# Binder swaps against a cytochrome b5 heme-binding domain

The target is a cytochrome b5 heme-binding domain-containing protein from Eutetramitia.

Target sequence: MEQQQATDLSNQPIPDVYFTMEDLAQHKGENDLPIWIGCNGLIFQVSEEKREMYAPGAGYSVFAGTDATRALAKSSLNAEDLQPYGSLEGLTEKELKTLKQWEDFYKKRYVIVGKIKL

Starting binder: EEEEEEEEEEFIEELEEEIDELIEEVADEDEDEFYALPFAKFLLNAIKKSKNALKYAKLIKEQVEKFKNGEMSVKEFRKFVKKLQKMEEEEEQ

Predicted structure:
Amino acid sequence: MEQQQATDLSNQPIPDVYFTMEDLAQHKGENDLPIWIGCNGLIFQVSEEKREMYAPGAGYSVFAGTDATRALAKSSLNAEDLQPYGSLEGLTEKELKTLKQWEDFYKKRYVIVGKIKL
Amino acid sequence: EEEEEEEEEEFIEELEEEIDELIEEVADEDEDEFYALPFAKFLLNAIKKSKNALKYAKLIKEQVEKFKNGEMSVKEFRKFVKKLQKMEEEEEQ
């Protein structure tokens, strides 16, 4: 099968540019702006096809425009689990594996726009 | 009551492991299946605090089994999980 494969972005370059949490917060999808998700130090821009998953009121909306590292690792939709932002402290081996699954999923499918400056 | 809590925890833990295995199977292949399965896991973690935790966990287990056996499409599974989330929110309010 040499024809078409979905684009795999796993080998994409990681831009050496940093964005603050305030910058992330401007990317919750308001006014048709892009939706950004922070995961394990990186910032991913959700594809246009999947932005509805993260839109206000949607199932994954709590992760839009923020550092979702801890909540993703903990498999939690509770906004309290977003903090402390970017910290891996206290995460179990199983939770770290879950975080890596999300990171790999995002790296394969979404453009990395930069790194989180905490 | 202590024995019931241990059985509930074991059931939920085993279900979570089953969902994790399914996620690993689809992680590189199907974006829609990937989004649907972790959402079930997120819901499972949310219901741990519910007085109806075992009830919801059993419903999730039943649908996960149907999904695993090819008896339920990704769209149907996603619809069920969304319905269950709504039921849990209403009962907890």
């Amino acid at each position: 099968m040499e024809q078409q494969q979905a684009t795999d972005l796993s080998n994409q370059p990681i831009p050496d540019v940093y964005f603050t949490m305030e910058d992330l917060a401007q990317h919750k999808g308001e006014n048709d702006l892009p939706i950004w998700i922070g995961c394990n130090g990186l910032i991913f821009q959700v594809s246009e096809e999947k932005r509805e998953m993260y839109a206000p009121g949607a199932g994954y909306s709590v992760f839009a425009g923020t550092d979702a590292t801890r909540a993703l690792a903990k498999s939690s939709l509770n906004a309290e689990d977003l903090q402390p932002y970017g910290s891996l402290e206290g995460l179990t081996e199983k939770e770290l594996k879950t975080l890596k699954q999300w990171e790999d999923f995002y790296k394969k499918r979404y453009v990395i726009v930069g790194k989180i400056k905490l | 009551e202590e024995e019931e809590e241990e059985e509930e925890e074991e059931f939920i833990e085993e279900l979570e492991e089953e969902i994790d295995e399914l996620i690993e199977e689809v992680a590189d292949e199907d974006e829609d299946e990937f989004y649907a399965l972790p959402f079930a896991k997120f819901l499972l973690n949310a219901i741990k605090k519910s007085k109806n935790a075992l009830k919801y966990a059993k419903l999730i287990k039943e649908q996960v089994e149907k999904f695993k056996n090819g008896e339920m499409s990704v769209k149907e599974f996603r619809k069920f999980v969304k319905k269950l989330q709504k039921m849990e929110e209403e009962e907890e309010q």

All structures and binding effects here are computed, not measured, and may be mistaken.

## F42M and K82F

Characterise the effect of binder swaps F42M and K82F on binding.

Prediction: Binding improves. In helix 2, M42 keeps phenylalanine's contacts with target Y60, F63, S75, L77 and W102, losing only S76. Flexible methionine may fit this largely hydrophobic pocket better, though F82, without steady target contact, could also contribute. This variant becomes the parent, the best design so far and the basis for comparison.

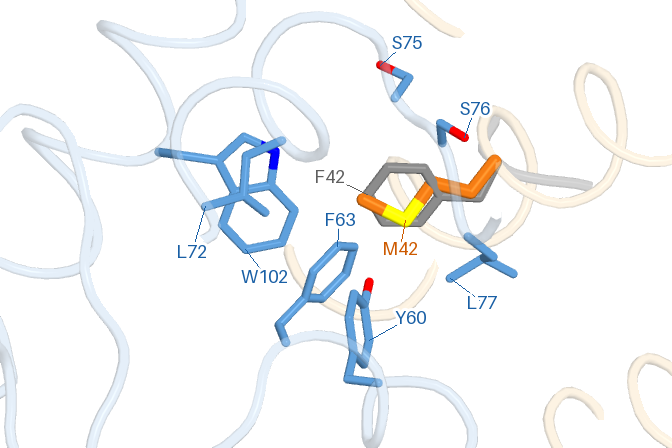
F42M beside target Y60, F63, L77 and W102, with the old side chain gray, the new orange and target residues blue. The close-ups each come from a single predicted structure, whose polar contacts are dashed; only those that persist from model to model count as bonds in the text.

## D28W, D30Q, F39W and M42V

How would these swaps change engagement with the target?

Prediction: Engagement weakens greatly, and no reliable complex emerges. The parent's F39 and M42 both touch target Y60 and L77. Tryptophan may crowd this patch and valine underfill it, but the two loop swaps could share the blame.

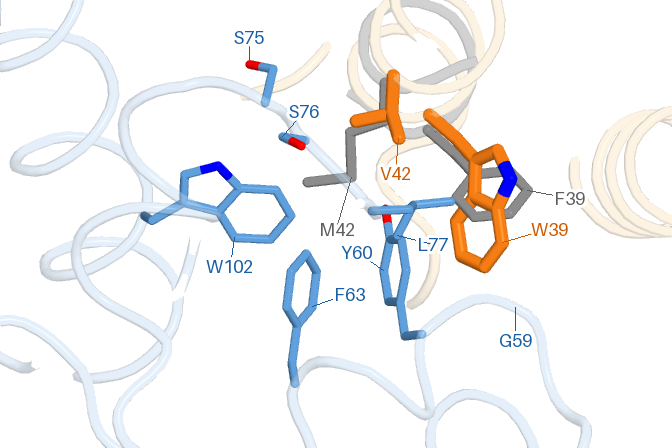
M42V and F39W near target Y60, F63 and L77.

## A27Y

Is A27Y an upgrade over the parent for binding?

Prediction: No, it's a sideways move. Unlike alanine, this helix 1 tyrosine touches target Q101 and makes a backbone hydrogen bond to R109. Binder F34 meanwhile loses Q101, possibly offsetting the gain. The parent stays.

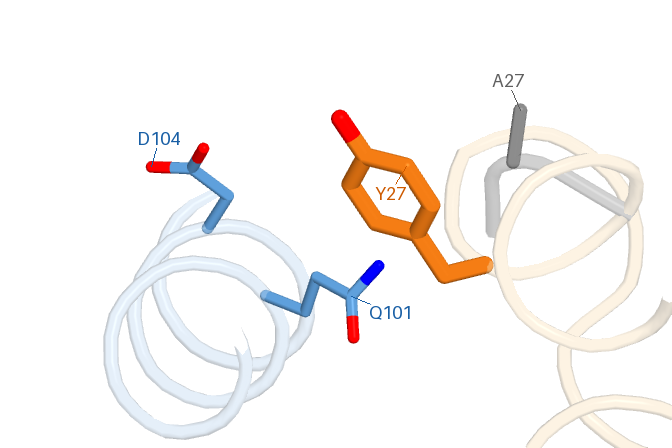
A27Y with target Q101 and D104.

## D20S and R78L

Characterise the binding outcome of this pair.

Prediction: Binding is essentially unchanged. Binder positions 20 and 16 lose their salt bridges to target K94, while L78 in helix 4 rests against target M53 as arginine did. Those bridges appear dispensable, perhaps because water competes for the charges.

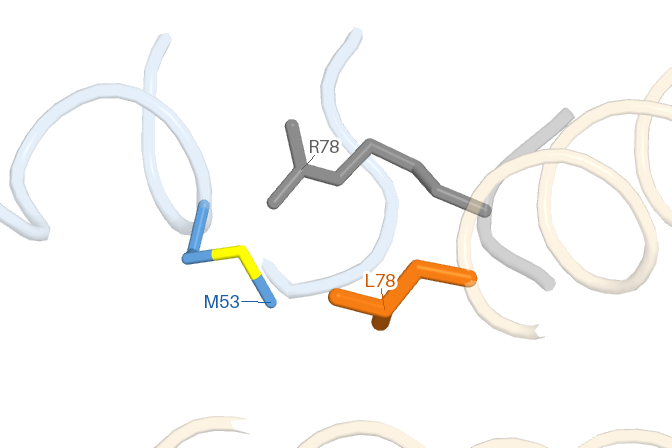
R78L beside target M53, with the old binder overlaid on the new pose.

## E17N and F34Y

Do these swaps disrupt association with the target?

Prediction: No, association is about the same. Binder position 17 still only grazes target K94. In helix 2, Y34 preserves the aromatic ring and its contacts with target Q101, W102 and F105, so the hydroxyl seems tolerated.

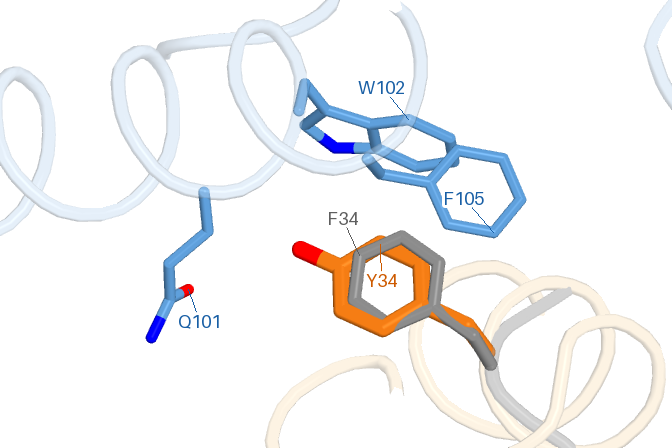
F34Y against target Q101, W102 and F105.

## E17S, E24Q, D28L and F34I

Characterise the effect of these swaps on binding.

Prediction: Binding suffers badly. Binder Q24 forfeits the salt bridge to target K97, I34 loses Q101, and neighbouring binder Y35 loses target W102 and F105. Removing the ring at 34 may loosen the aromatic cluster, although no swap is isolated.

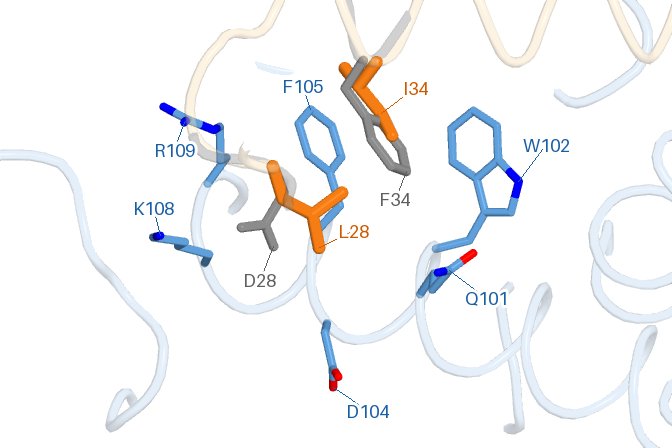
F34I and D28L near target W102, F105 and R109.

## E17L, D30E, F34T and F39I

How would this combination change engagement?

Prediction: Engagement weakens sharply, leaving no dependable pose. In the parent, F34 lies against target W102 and F105, and F39 against G59, Y60 and L77. Smaller, branched replacements plausibly cover these surfaces poorly, though four changes obscure the cause.

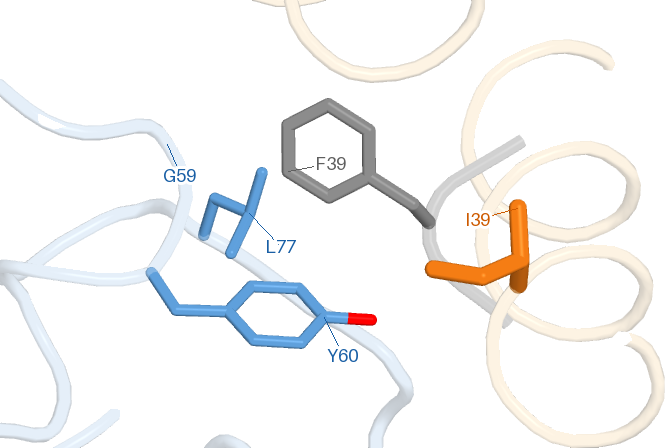
F39I with target G59, Y60 and L77.

## D28H and Y35N

Is this variant an upgrade for binding?

Prediction: No, it's a downgrade. Binder Y35, in helix 2, contacts target K50, M53, Y54, Y60, W102 and F105, and hydrogen-bonds to Y54 and Y110. Asparagine keeps only F105 and a backbone bond to Y60, probably being too short for the pocket. Binder H28 also loses a backbone bond to target R109.

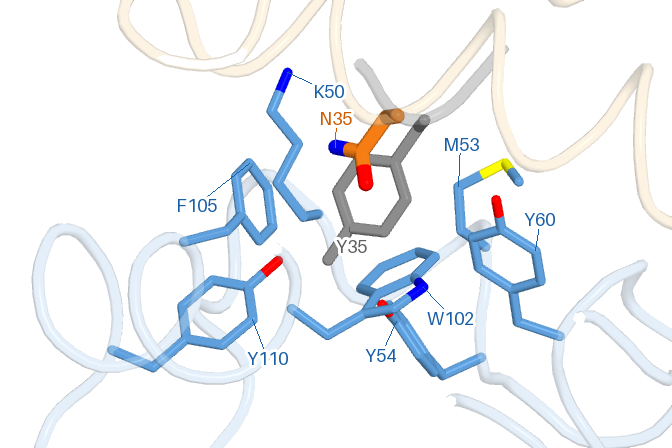
Y35N among target Y54, Y60, F105 and Y110.

## K41V

Characterise the binding outcome of K41V.

Prediction: Binding is largely unchanged. The helix 2 lysine leans on target S75 and hydrogen-bonds to T98, whereas valine merely brushes S75. These contacts apparently add little.

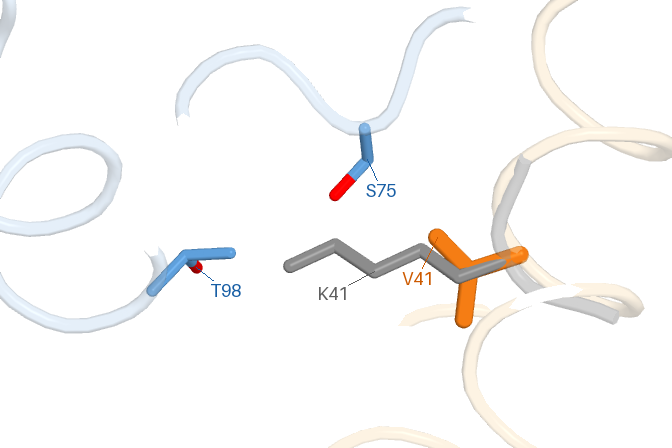
K41V with target S75 and T98.

## P38Q

Does P38Q disrupt association?

Prediction: No, association is promoted. Both residues touch target W102, so the contacts do not explain the gain. Proline lacks a backbone amide hydrogen, and glutamine may therefore steady helix 2. This variant becomes the parent.

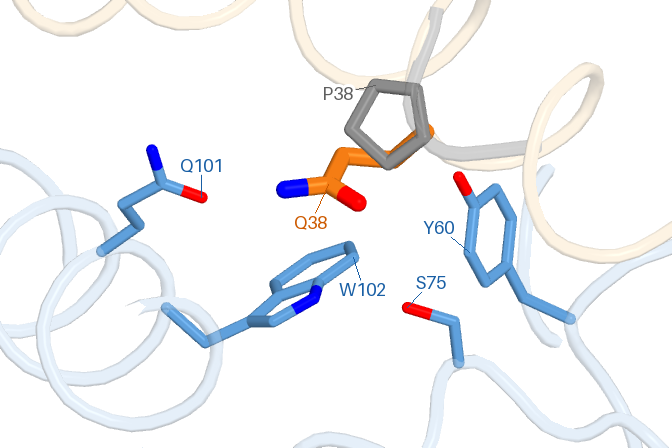
P38Q with target Y60, S75, Q101 and W102.

## Y35D and F39Y

Characterise the effect of this pair on binding.

Prediction: Binding suffers severely. Binder Y39 retains phenylalanine's contacts, but D35 loses target K50, Y54, W102 and Y110. Suspicion falls on the aspartate, whose charge is costly to bury among aromatic rings.

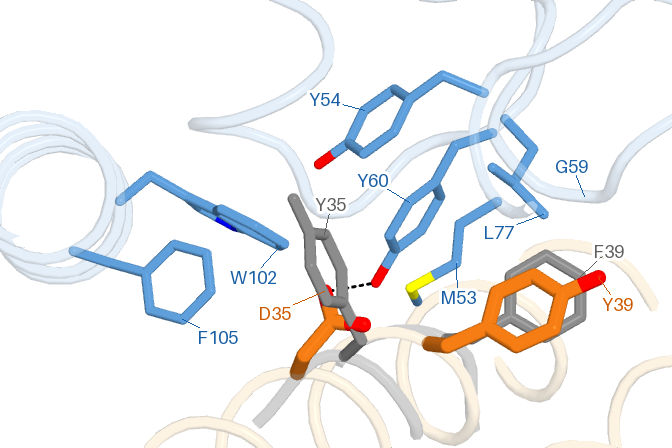
Y35D and F39Y near target Y54, Y60 and W102.

## Y35D

How would Y35D alone change engagement?

Prediction: Engagement weakens greatly. Aspartate reaches only target M53 and Y60, abandoning the rest of the tyrosine's pocket. This swap suffices for a large loss, which a new salt bridge from binder E31 to target R109 does not repair.

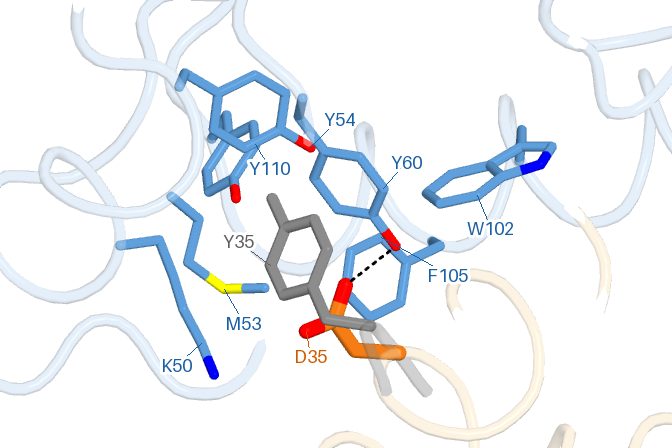
Y35D among target M53, Y54, Y60 and Y110.

## D32E, F34Y, F39Y and M42Q

Is this combination an upgrade for binding?

Prediction: No, it's a step down. Binder Q42 gains a hydrogen bond to target Y60 but loses F63 and W102, suggesting a polar amide suits this pocket poorly. Binder E32 keeps the bridge to target K50 but approaches like-charged E49, and Y39 loses G59. Any of these could contribute.

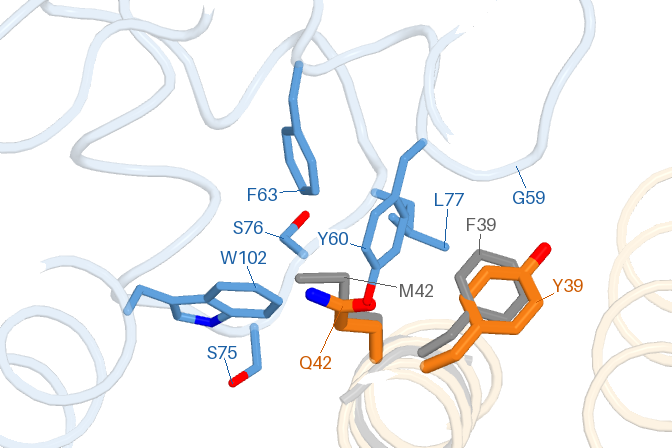
M42Q and F39Y near target Y60, F63 and W102.

## Y35F and N45S

Characterise the binding outcome of these swaps.

Prediction: Binding is heavily impaired. Binder F35 preserves the ring's packing but cannot hydrogen-bond to target Y54 and Y110. Further along helix 2, S45 loses asparagine's bond to the target S75 backbone. Packing alone seems insufficient, though the two losses cannot be separated.

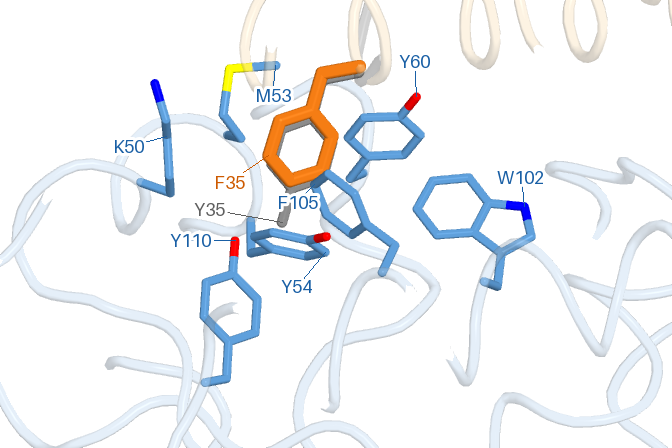
Y35F among target Y54, W102, F105 and Y110.

## A27Y, Q63H, E88L and E92A

Do these swaps disrupt association?

Prediction: No, association is promoted. Binder Y27 gains a backbone bond to target R109 as binder D28 loses one. The other swaps, in helices 3 and 4, make no steady target contact, and A27Y alone was neutral in an earlier parent. The contacts leave the gain unexplained. All four carry forward into the new parent.

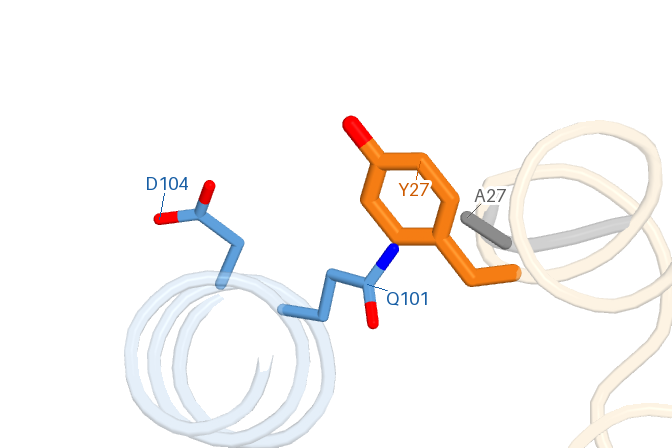
A27Y with target Q101 and D104.

## Y35D

Characterise the effect of Y35D on binding in this parent.

Prediction: Binding suffers greatly. Of the tyrosine's contacts, only target M53 and the backbone bond to Y60 survive, and binder F39 loses its own bond to Y60. Gains elsewhere apparently cannot compensate for this pocket.

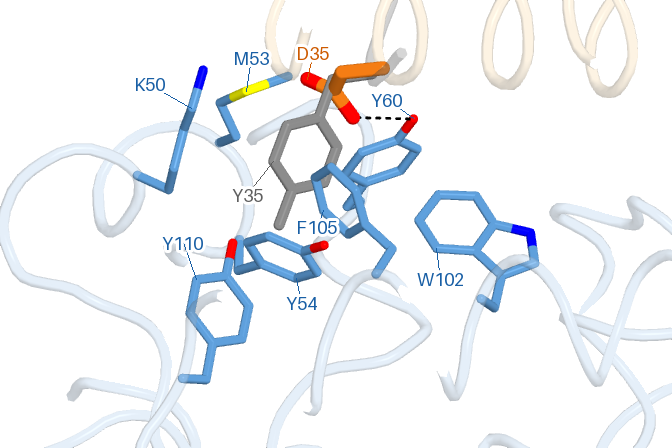
Y35D among target M53, Y54, Y60 and W102.

## E31P

How would E31P change engagement?

Prediction: Engagement stays about level. Proline keeps target K50 and F105 but gives up R109 and the hydrogen bond to Y110. Its position at the start of helix 2, where proline is often comfortable, may explain the tolerance. The parent stays.

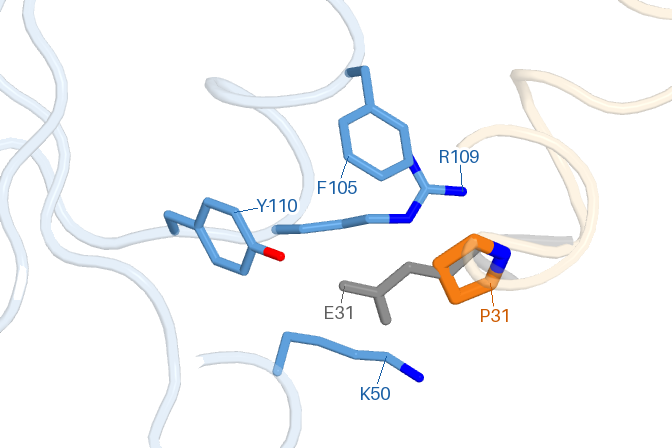
E31P with target K50, F105, R109 and Y110.

## E16Q, F34L, K41F and M42F

Is this variant an upgrade for binding?

Prediction: No, it's a steep downgrade. Binder L34 and F42 both lose target W102, and F42 also loses Y60. Binder Q16 and F41 drop links to target K94 and T98. Since those links were expendable earlier, poorer aromatic packing is the likelier cause.

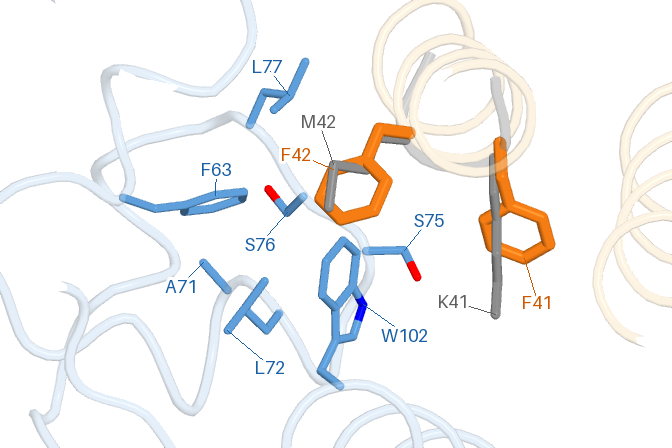
M42F and K41F near target F63, S75, L77 and W102.

## The resulting design

The best design carries A27Y, P38Q, F42M, Q63H, K82F, E88L and E92A. It is predicted to bind far better than the start, with a confidently modelled interface.

Final binder: EEEEEEEEEEFIEELEEEIDELIEEVYDEDEDEFYALQFAKMLLNAIKKSKNALKYAKLIKEHVEKFKNGEMSVKEFRKFVFKLQKMLEEEAQ

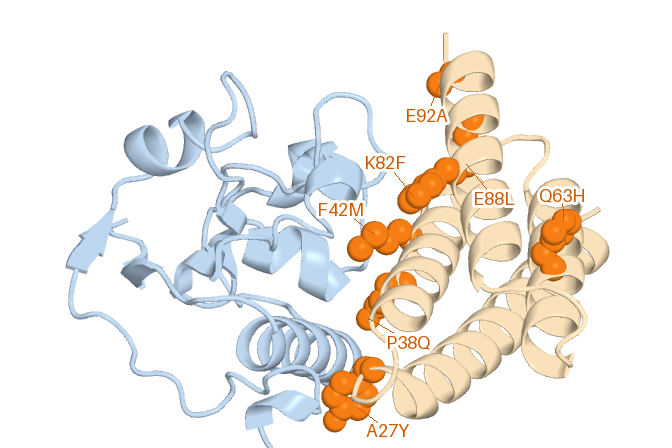
The final complex, with the target pale blue, the binder pale orange and changed side chains as orange spheres.

## What this target wants

The predictions favor a helix that covers the target's aromatic surface with binder positions 34, 35, 39 and 42. The clearest preference is tyrosine at 35, packing among target Y54, Y60, W102 and F105 while hydrogen-bonding to Y54 and Y110. Every variant replacing it fares worse.

Evidence from combined swaps supports phenylalanine or tyrosine at 34, phenylalanine at 39, flexible, hydrophobic methionine at 42, and asparagine at 45 to reach the target backbone. At 38, glutamine outperforms proline. Binder positions 20, 31 and 41 appear more forgiving.

The predictions argue against short polar or charged residues at 35 and, less directly, against losing the rings at 34 and 39 or placing valine or glutamine at 42.